Researcher: The target is a TOBE domain-containing protein from Cyanophyceae, possibly just one domain of it: MNLLTLRCEQQAALFAHLRLPLPKAMGDPREVVLGIRPEHLCLLEKEDAQGVRGTVDLVENLGMSRLLRIKVEGYDLRLRMLLPADQPWSGEAVIFGVPRDRLHWFDSQTQVRWG

The starting binder is an antibody Fv: VH: QVQLQQSGAELVKPGASVKISCKASGVTFTDDSINWVKQRPGKGLEWIGQIIPRSGKTNYNGKFKGKATLTADKSSSTAYMQLSSLSSEDSAVYFCARPHRSSDNRLEMYWGQGTSVTVSS VL: DIQMTQTTSSLSASLGDRVTISCRASQDTYDMLNWYQQKPDGTVKLLIYYADDLKSGVPSRFSGSGSGTDYSLTISNLEQEDIATYFCQQMDKLPLTFGGGTKLEIK

Predicted complex (target, then binder):
Amino acid sequence: MNLLTLRCEQQAALFAHLRLPLPKAMGDPREVVLGIRPEHLCLLEKEDAQGVRGTVDLVENLGMSRLLRIKVEGYDLRLRMLLPADQPWSGEAVIFGVPRDRLHWFDSQTQVRWG
Amino acid sequence: QVQLQQSGAELVKPGASVKISCKASGVTFTDDSINWVKQRPGKGLEWIGQIIPRSGKTNYNGKFKGKATLTADKSSSTAYMQLSSLSSEDSAVYFCARPHRSSDNRLEMYWGQGTSVTVSS
Amino acid sequence: DIQMTQTTSSLSASLGDRVTISCRASQDTYDMLNWYQQKPDGTVKLLIYYADDLKSGVPSRFSGSGSGTDYSLTISNLEQEDIATYFCQQMDKLPLTFGGGTKLEIK
């Protein structure tokens, strides 16, 4: 799982240029840990306002799948994405989506999960 | 260099109280929780609770509620744990521990050296 | 409460061996799981965080794996300094809980 420490503003976590709404139960914290599984990230084929640009700086072949390590453009964020071995992909530049219904949220102070 | 320096060993009588200190250096004291852990001889580790120094909020393991009281002094960067109504079951080594998270998603966990408490009849 | 179980309480191995220490949670911990080493002198340090991430300065012969409820710590090419007790800890839900520990001894 990607476990990312993110700043928060006005009940949203800042993930690159995106503002990801927090669960209401968390209130309005200054910081959160976001969990997202590598297999729940997805490549986007074209520009999208909700898409995030990154550069692939490592590829691991796992046989039936490939694990990509991605550096987010313009931000100090790195994460892993899992692609099926048969999914076409080439080059270093990628655009990926962050599905809102697959996110997990952890309190950065207590380290306890909220959702 | 991050350090958690705990107070020295304690020899105490049953029914008394003891207060153990944990001084943090090399970190911003208020940025993360201070956790406390008990280890009895030949037993595993038990989480006692945590204090969030910025707010003073505490969370206790239900087993230790009423036994342990956690406080923090921001001005001295020191966390405290008081143990009350001591019995032989309270004889243990007590640790403080503090996480540190960085923007590159690294996690550190710093541990104090431990404080031995011996409750003797 | 989330119960953490390390079924092996002690383990004996030879220098250069590969050993695996198991940890089971009573429910999914969402990879919020750490591995700690406690040396015979009582000092405790973090080895692995978030199930599989190696703490800076820890030798690469240490690795973590697993997800959900089943996690493992692997030590390859065992060295004398690895004599210690190893604990897992979940950080998903309060109270935070530890496994019972696995004491590693060299034959």

Where does it sit?

Modeller: It covers the target's N-terminal residues, including Met1 and Leu3, and a C-terminal stretch from His104 to Arg113. Numbering is sequential along each chain, with no antibody scheme. All structures and binding outcomes here are computed, and none has been measured. Each trial is compared with the template, the best design so far.

Researcher: Light-chain Met32, in CDR-L1, rests against target Leu3, Phe106 and Gln111. Does Met32Tyr make the antibody bind better?

Modeller: No, predicted binding stays about the same, so the template stands. The pose shifts, and tyrosine trades target Leu3 for Val112 and Arg113 while hydrogen-bonding to the Gln111 backbone. Gains and losses may cancel.

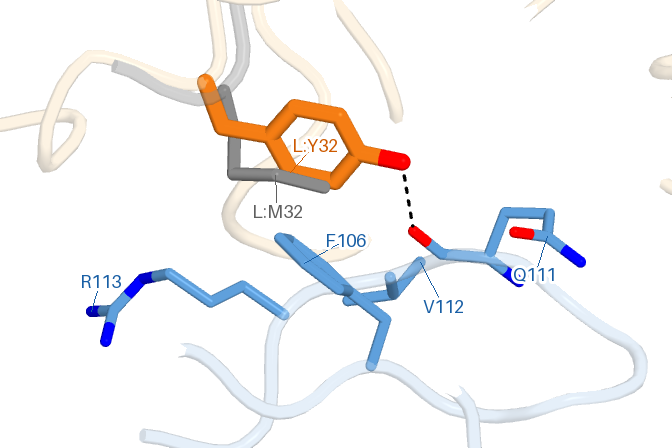
Light-chain Met32Tyr, old side chain gray and new orange, with target Phe106, Gln111, Val112 and Arg113 in blue. Throughout, dashed lines are the polar contacts of just the one model drawn; only those that persist from model to model count as bonds in the text.

Researcher: Light-chain Tyr30 lies against target Met1, His104, Phe106 and Arg113, light-chain Met91 meets target Gln111, and heavy-chain Ser103 grazes target Asp76. After light-chain Tyr30Gln and Met91Asn with heavy-chain Ser103Tyr, is binding tighter or looser?

Modeller: Looser, the predictions suggest, and no reliable pose emerges. Two packing side chains become smaller and more polar, which may cost contact, but no single mutation can be blamed.

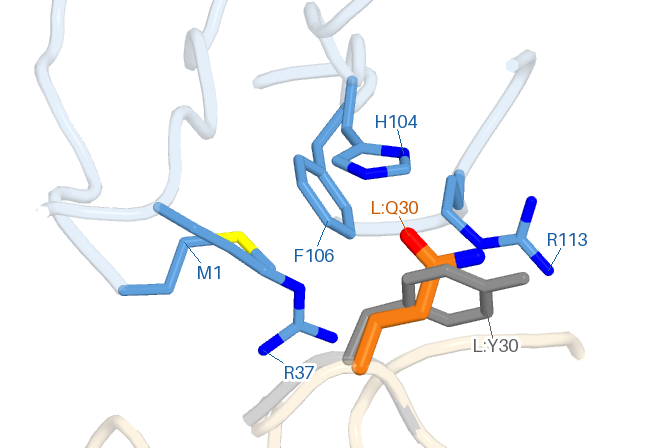
Light-chain Tyr30Gln with target Met1, Arg37, His104, Phe106 and Arg113.

Researcher: Light-chain Tyr30 and Met32 both touch target Phe106. Does Tyr30Asp with Met32Ile improve binding, or is it a liability?

Modeller: It's a predicted liability, with the pose left uncertain. Branched isoleucine may cover that surface too poorly to make up for the lost ring.

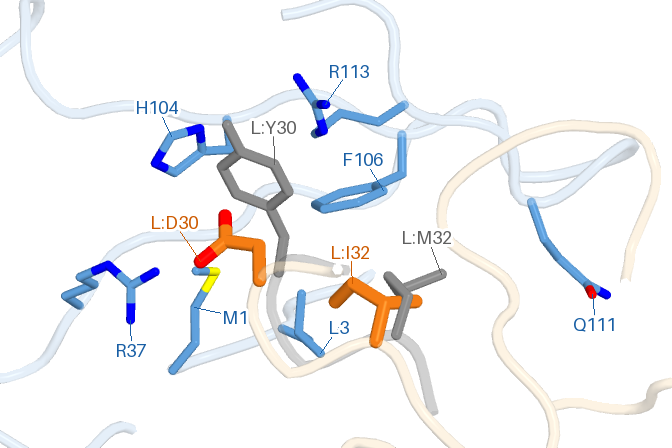
Light-chain Tyr30Asp and Met32Ile with target Leu3, Phe106, Gln111 and Arg113.

Researcher: Light-chain Tyr50, in CDR-L2, leans on target Leu3. Does Tyr50Arg help, together with light-chain Tyr30Glu and heavy-chain Ser103Asp?

Modeller: No, modelled binding is far worse, with no dependable pose. Two aromatic contacts give way to charges, and arginine probably suits this arginine-rich site badly, though the effects can't be separated.

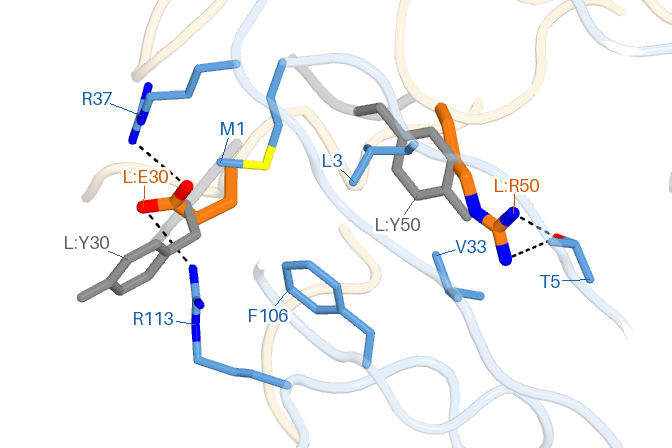
Light-chain Tyr30Glu and Tyr50Arg with target Met1, Leu3, Arg37, Phe106 and Arg113.

Researcher: Heavy-chain Arg101, in CDR-H3, touches target Ser108 and hydrogen-bonds to its backbone. Does Arg101Pro strengthen or weaken binding?

Modeller: It is expected to weaken it, and the pose is unresolved. Proline restricts the backbone and may distort the loop.

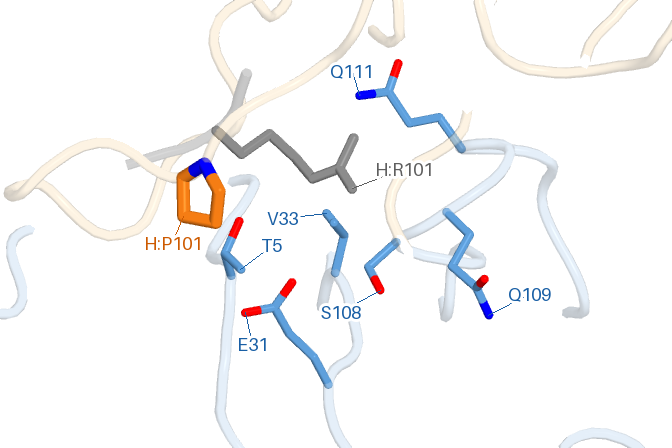
Heavy-chain Arg101Pro with target Val33, Ser108, Gln109 and Gln111.

Researcher: Heavy-chain Asp31, in CDR-H1, hydrogen-bonds through its backbone to target Gln109. Is Asp31Asn an improvement or a liability?

Modeller: A liability in the predictions, with no trustworthy pose. Asparagine could make the same backbone bond, so the contacts don't explain it.

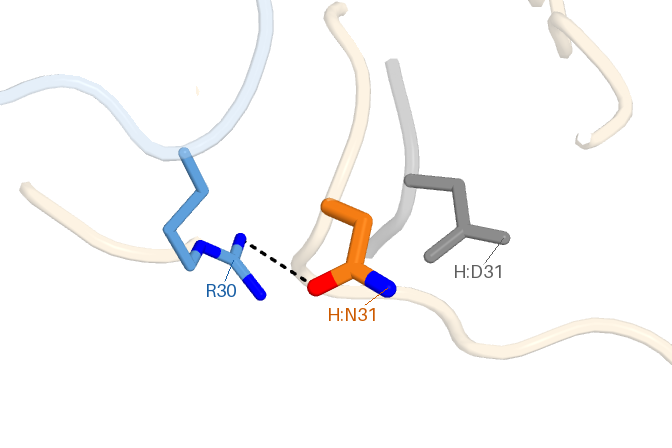
Heavy-chain Asp31Asn with target Arg30.

Researcher: Heavy-chain Pro99, in CDR-H3, only brushes target Gln111. Does Pro99Ser give better binding?

Modeller: No, computed binding is worse and the placement unclear. Proline may matter here for holding the loop's shape.

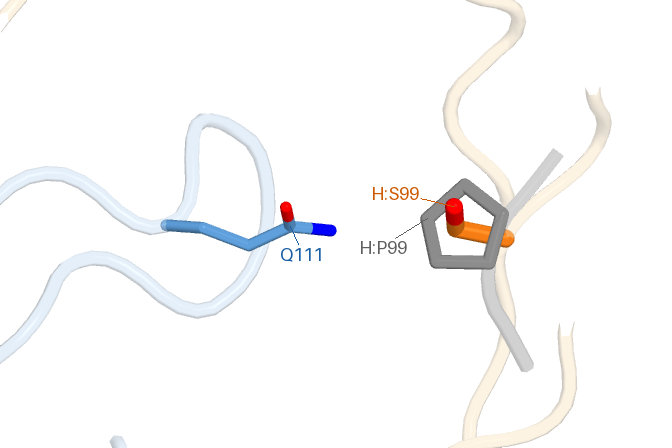
Heavy-chain Pro99Ser with target Gln111.

Researcher: Light-chain Asp53, in CDR-L2, has no consistent target contact. After Asp53Glu, is binding stronger or weaker?

Modeller: Apparently neither; predicted binding looks unchanged. Glutamate reaches target Arg80 for a salt bridge, but light-chain Met32 loses target Gln111, perhaps offsetting it. The template is still the starting design.

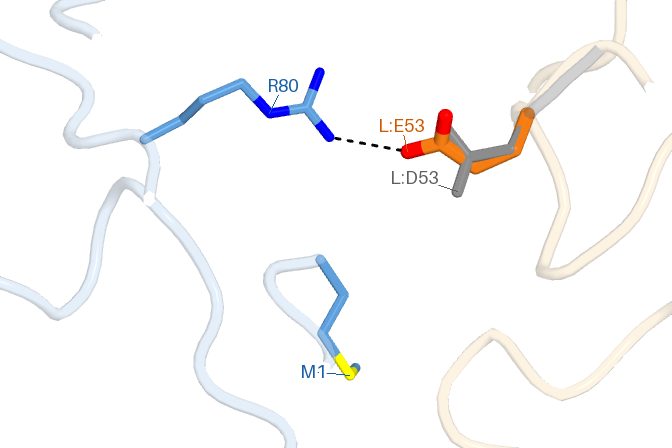
Light-chain Asp53Glu with target Met1 and Arg80.

Researcher: Heavy-chain Asp32 skims target Ser108 and Gln109, and light-chain Tyr30 and Met32 still share target Phe106. Does heavy-chain Asp32Gly with light-chain Tyr30Asp and Met32Tyr help or hurt?

Modeller: It improves predicted binding and becomes the template. In a shifted pose, light-chain Asp30 forms salt bridges with target Arg37 and Arg113 and a hydrogen bond with His104. Light-chain Tyr32 covers target Phe106, Gln111 and Val112, while heavy-chain Ser33 and Ile52 settle against target Thr110. Tyrosine alone was neutral, and aspartate fared worse beside isoleucine, so the combination probably matters: the ring may supply the packing that the acid gives up.

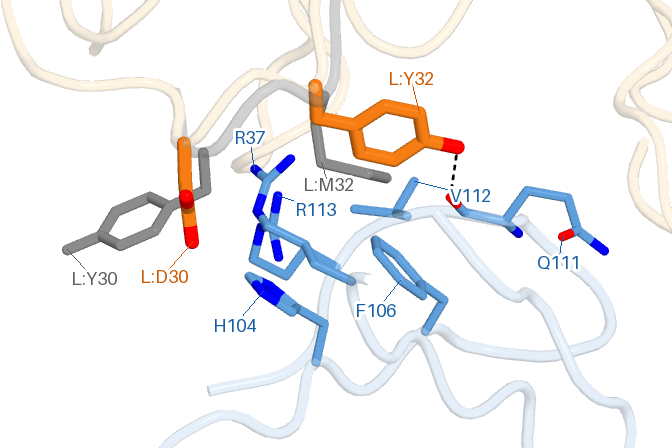
Light-chain Tyr30Asp and Met32Tyr with target Arg37, His104, Phe106, Gln111, Val112 and Arg113.

Researcher: Light-chain Asp31 now has a salt bridge with target Arg37. Does Asp31Glu bind better?

Modeller: No, modelled binding stays about level, and the template is kept. Glutamate makes the same bridge, so either acid seems to serve.

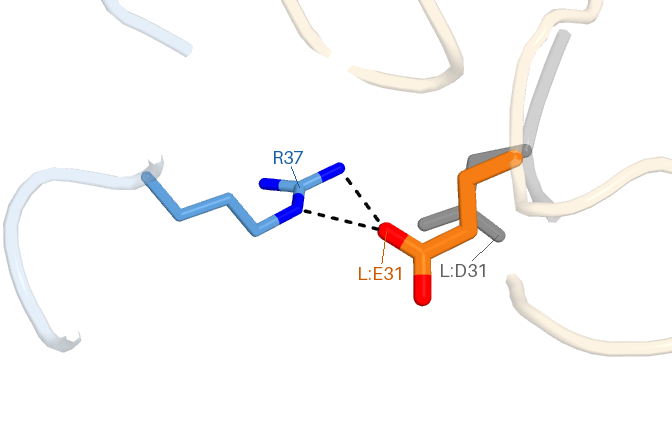
Light-chain Asp31Glu with target Arg37.

Researcher: Light-chain Asp30 and Asp92 both pair with target Arg113. After Asp30Tyr and Asp92Trp, is the grip tighter or looser?

Modeller: Looser, by prediction, with no settled pose. Removing both acids probably leaves that arginine without a charge partner.

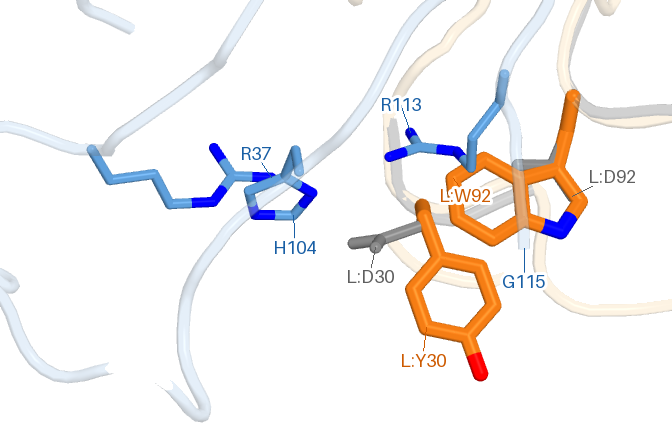
Light-chain Asp30Tyr and Asp92Trp with target Arg37, His104 and Arg113.

Researcher: Heavy-chain Ser33 hydrogen-bonds to the target Gln109 backbone and sits against Thr110. Is Ser33Gln an asset or a liability?

Modeller: A large predicted liability, leaving no credible pose. The backbones meet closely here, and glutamine is probably too long to fit.

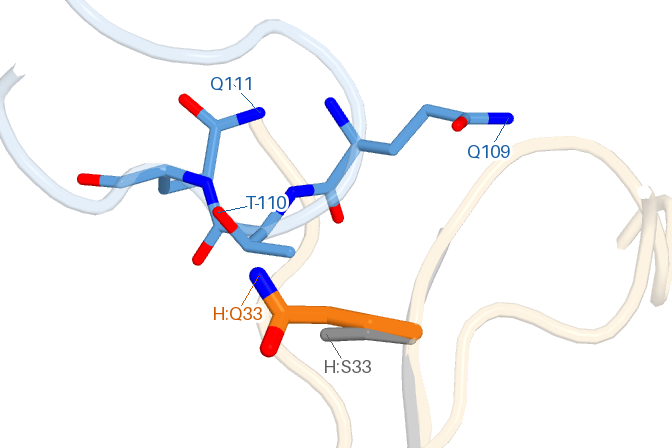
Heavy-chain Ser33Gln with target Gln109, Thr110 and Gln111.

Researcher: Heavy-chain Asp31 and Gly32 lightly touch target Gln109, and heavy-chain Ile52 rests on target Thr110. Do Asp31Ser, Gly32Leu and Ile52Phe together improve binding?

Modeller: No, computed binding falls sharply and the pose is indeterminate. Added bulk may crowd this target loop, though any of the three could contribute.

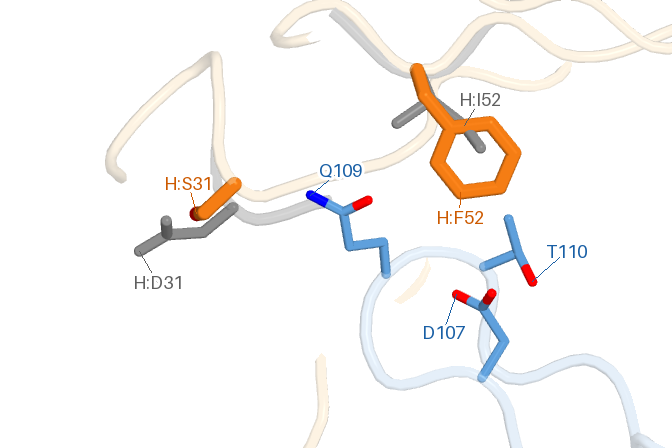
Heavy-chain Ile52Phe and Asp31Ser with target Asp107, Gln109 and Thr110.

Researcher: Heavy-chain Pro99 now lies against target Thr110 and Gln111. With Pro99Tyr and heavy-chain Gly32Asp, beside target Gln109, is binding stronger or weaker?

Modeller: Weaker, in the model. Tyrosine only grazes target Gln111, heavy-chain Ser33 loses its packing on target Thr110, and light-chain Asp30 loses its bond to target His104. Larger residues may spoil the close fit, but neither is isolated.

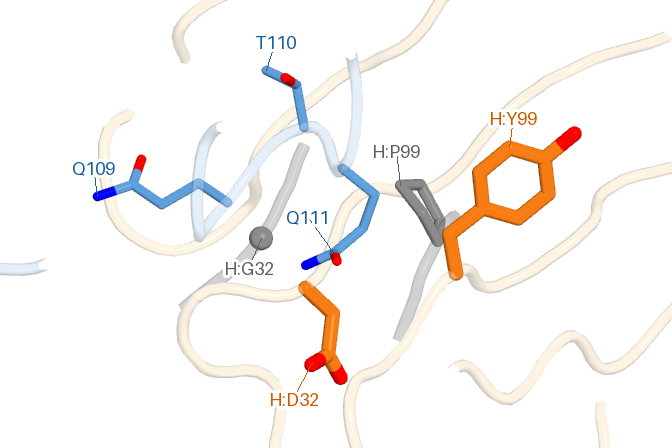
Heavy-chain Pro99Tyr and Gly32Asp with target Gln109, Thr110 and Gln111.

Researcher: Heavy-chain Arg101 now touches target Val33 and hydrogen-bonds to Gln111, while heavy-chain Arg106 has no lasting contact. Does Arg101Val with Arg106Lys help or hurt?

Modeller: It helps predicted binding, and both enter the template. Valine nestles against target Leu3, Val33 and Gln111, while lysine hardly reaches the target. Heavy-chain Asp104 and Asn105 gain hydrogen bonds to target Arg80, Leu3 and Arg78, though bonds to Thr5 and His104 go. Valine plausibly suits this hydrophobic patch without proline's backbone constraint, but the credit belongs to the pair.

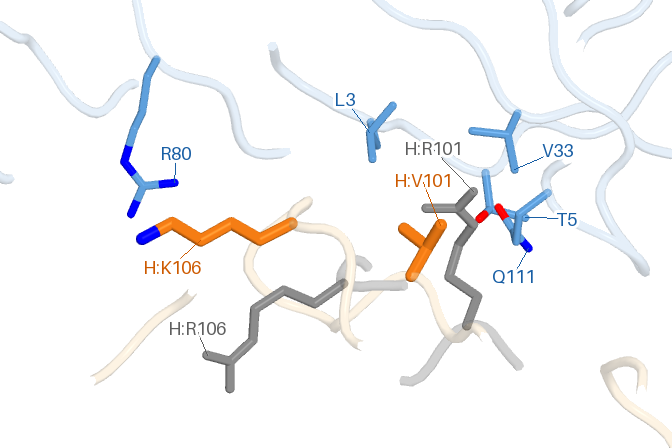
Heavy-chain Arg101Val and Arg106Lys with target Leu3, Val33, Arg80 and Gln111.

Researcher: Light-chain Asp53 now hydrogen-bonds to the target Met1 backbone. Does Asp53Ser bind better?

Modeller: Yes, predicted binding goes up, and the template takes it. Serine keeps the bond, and light-chain framework Tyr49 gains contacts with target Met1 and Leu3, though heavy-chain Asn105 loses some packing. A small neutral side chain may leave the tyrosine more room than an acid does.

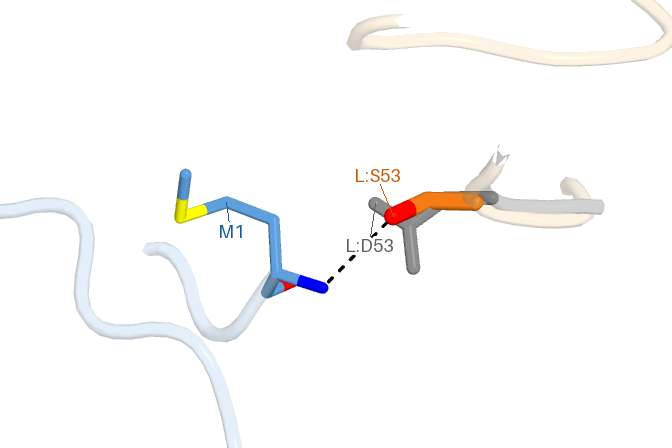
Light-chain Asp53Ser with target Met1.

Researcher: Heavy-chain Pro53, in CDR-H2, makes no regular target contact. After Pro53Leu, is binding tighter or looser?

Modeller: Tighter, the model suggests, so it is carried forward. Leucine stays clear of the target too, but heavy-chain Gly32 gains a backbone bond to target Gln109, and light-chain Tyr32 and Tyr50 meet target Arg113. Any effect is presumably indirect, perhaps through loop shape.

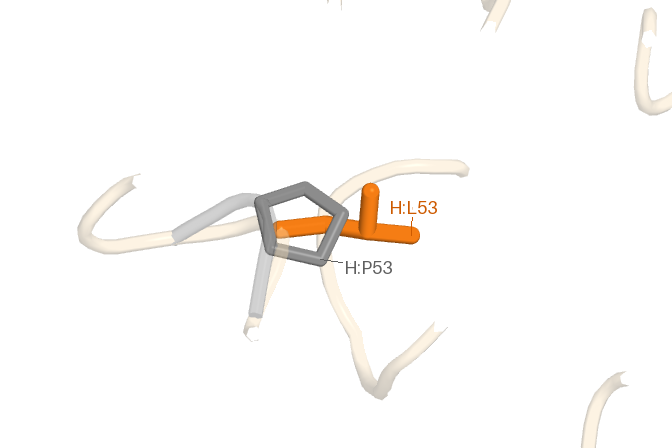
Heavy-chain Pro53Leu, with no target residue near enough to draw.

Researcher: Which design is best overall?

Modeller: This latest template, predicted to bind far better than the start, with a confidently modelled interface. It carries heavy-chain Asp32Gly, Pro53Leu, Arg101Val and Arg106Lys, and light-chain Tyr30Asp, Met32Tyr and Asp53Ser: VH: QVQLQQSGAELVKPGASVKISCKASGVTFTDGSINWVKQRPGKGLEWIGQIILRSGKTNYNGKFKGKATLTADKSSSTAYMQLSSLSSEDSAVYFCARPHVSSDNKLEMYWGQGTSVTVSS VL: DIQMTQTTSSLSASLGDRVTISCRASQDTDDYLNWYQQKPDGTVKLLIYYADSLKSGVPSRFSGSGSGTDYSLTISNLEQEDIATYFCQQMDKLPLTFGGGTKLEIK

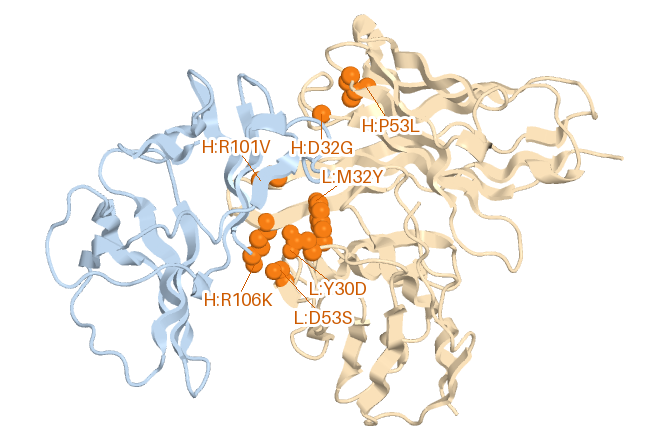
The final complex, target pale blue and binder pale orange, with side chains that differ from the start as orange spheres.

Researcher: What does this target want from a binder?

Modeller: The predictions favor acids facing its arginines: light-chain Asp30 and Asp92 at target Arg113, light-chain Asp31 and Asp52 at target Arg37, and heavy-chain Asp104 at target Arg69 and Arg80. They favor aromatic cover for target Phe106 from light-chain Tyr32 and Tyr50, and compact hydrophobic contact with target Leu3 and Val33 from heavy-chain Val101. Small residues suit the closest approaches, with heavy-chain Gly32 and Ser33 at target Gln109 and light-chain Ser53 at target Met1.

They argue against adding bulk near target Gln109 and Thr110, replacing heavy-chain Pro99, putting proline at heavy-chain 101, or removing both acids at target Arg113. Several of these preferences rest on mutations made together, so their individual shares remain uncertain.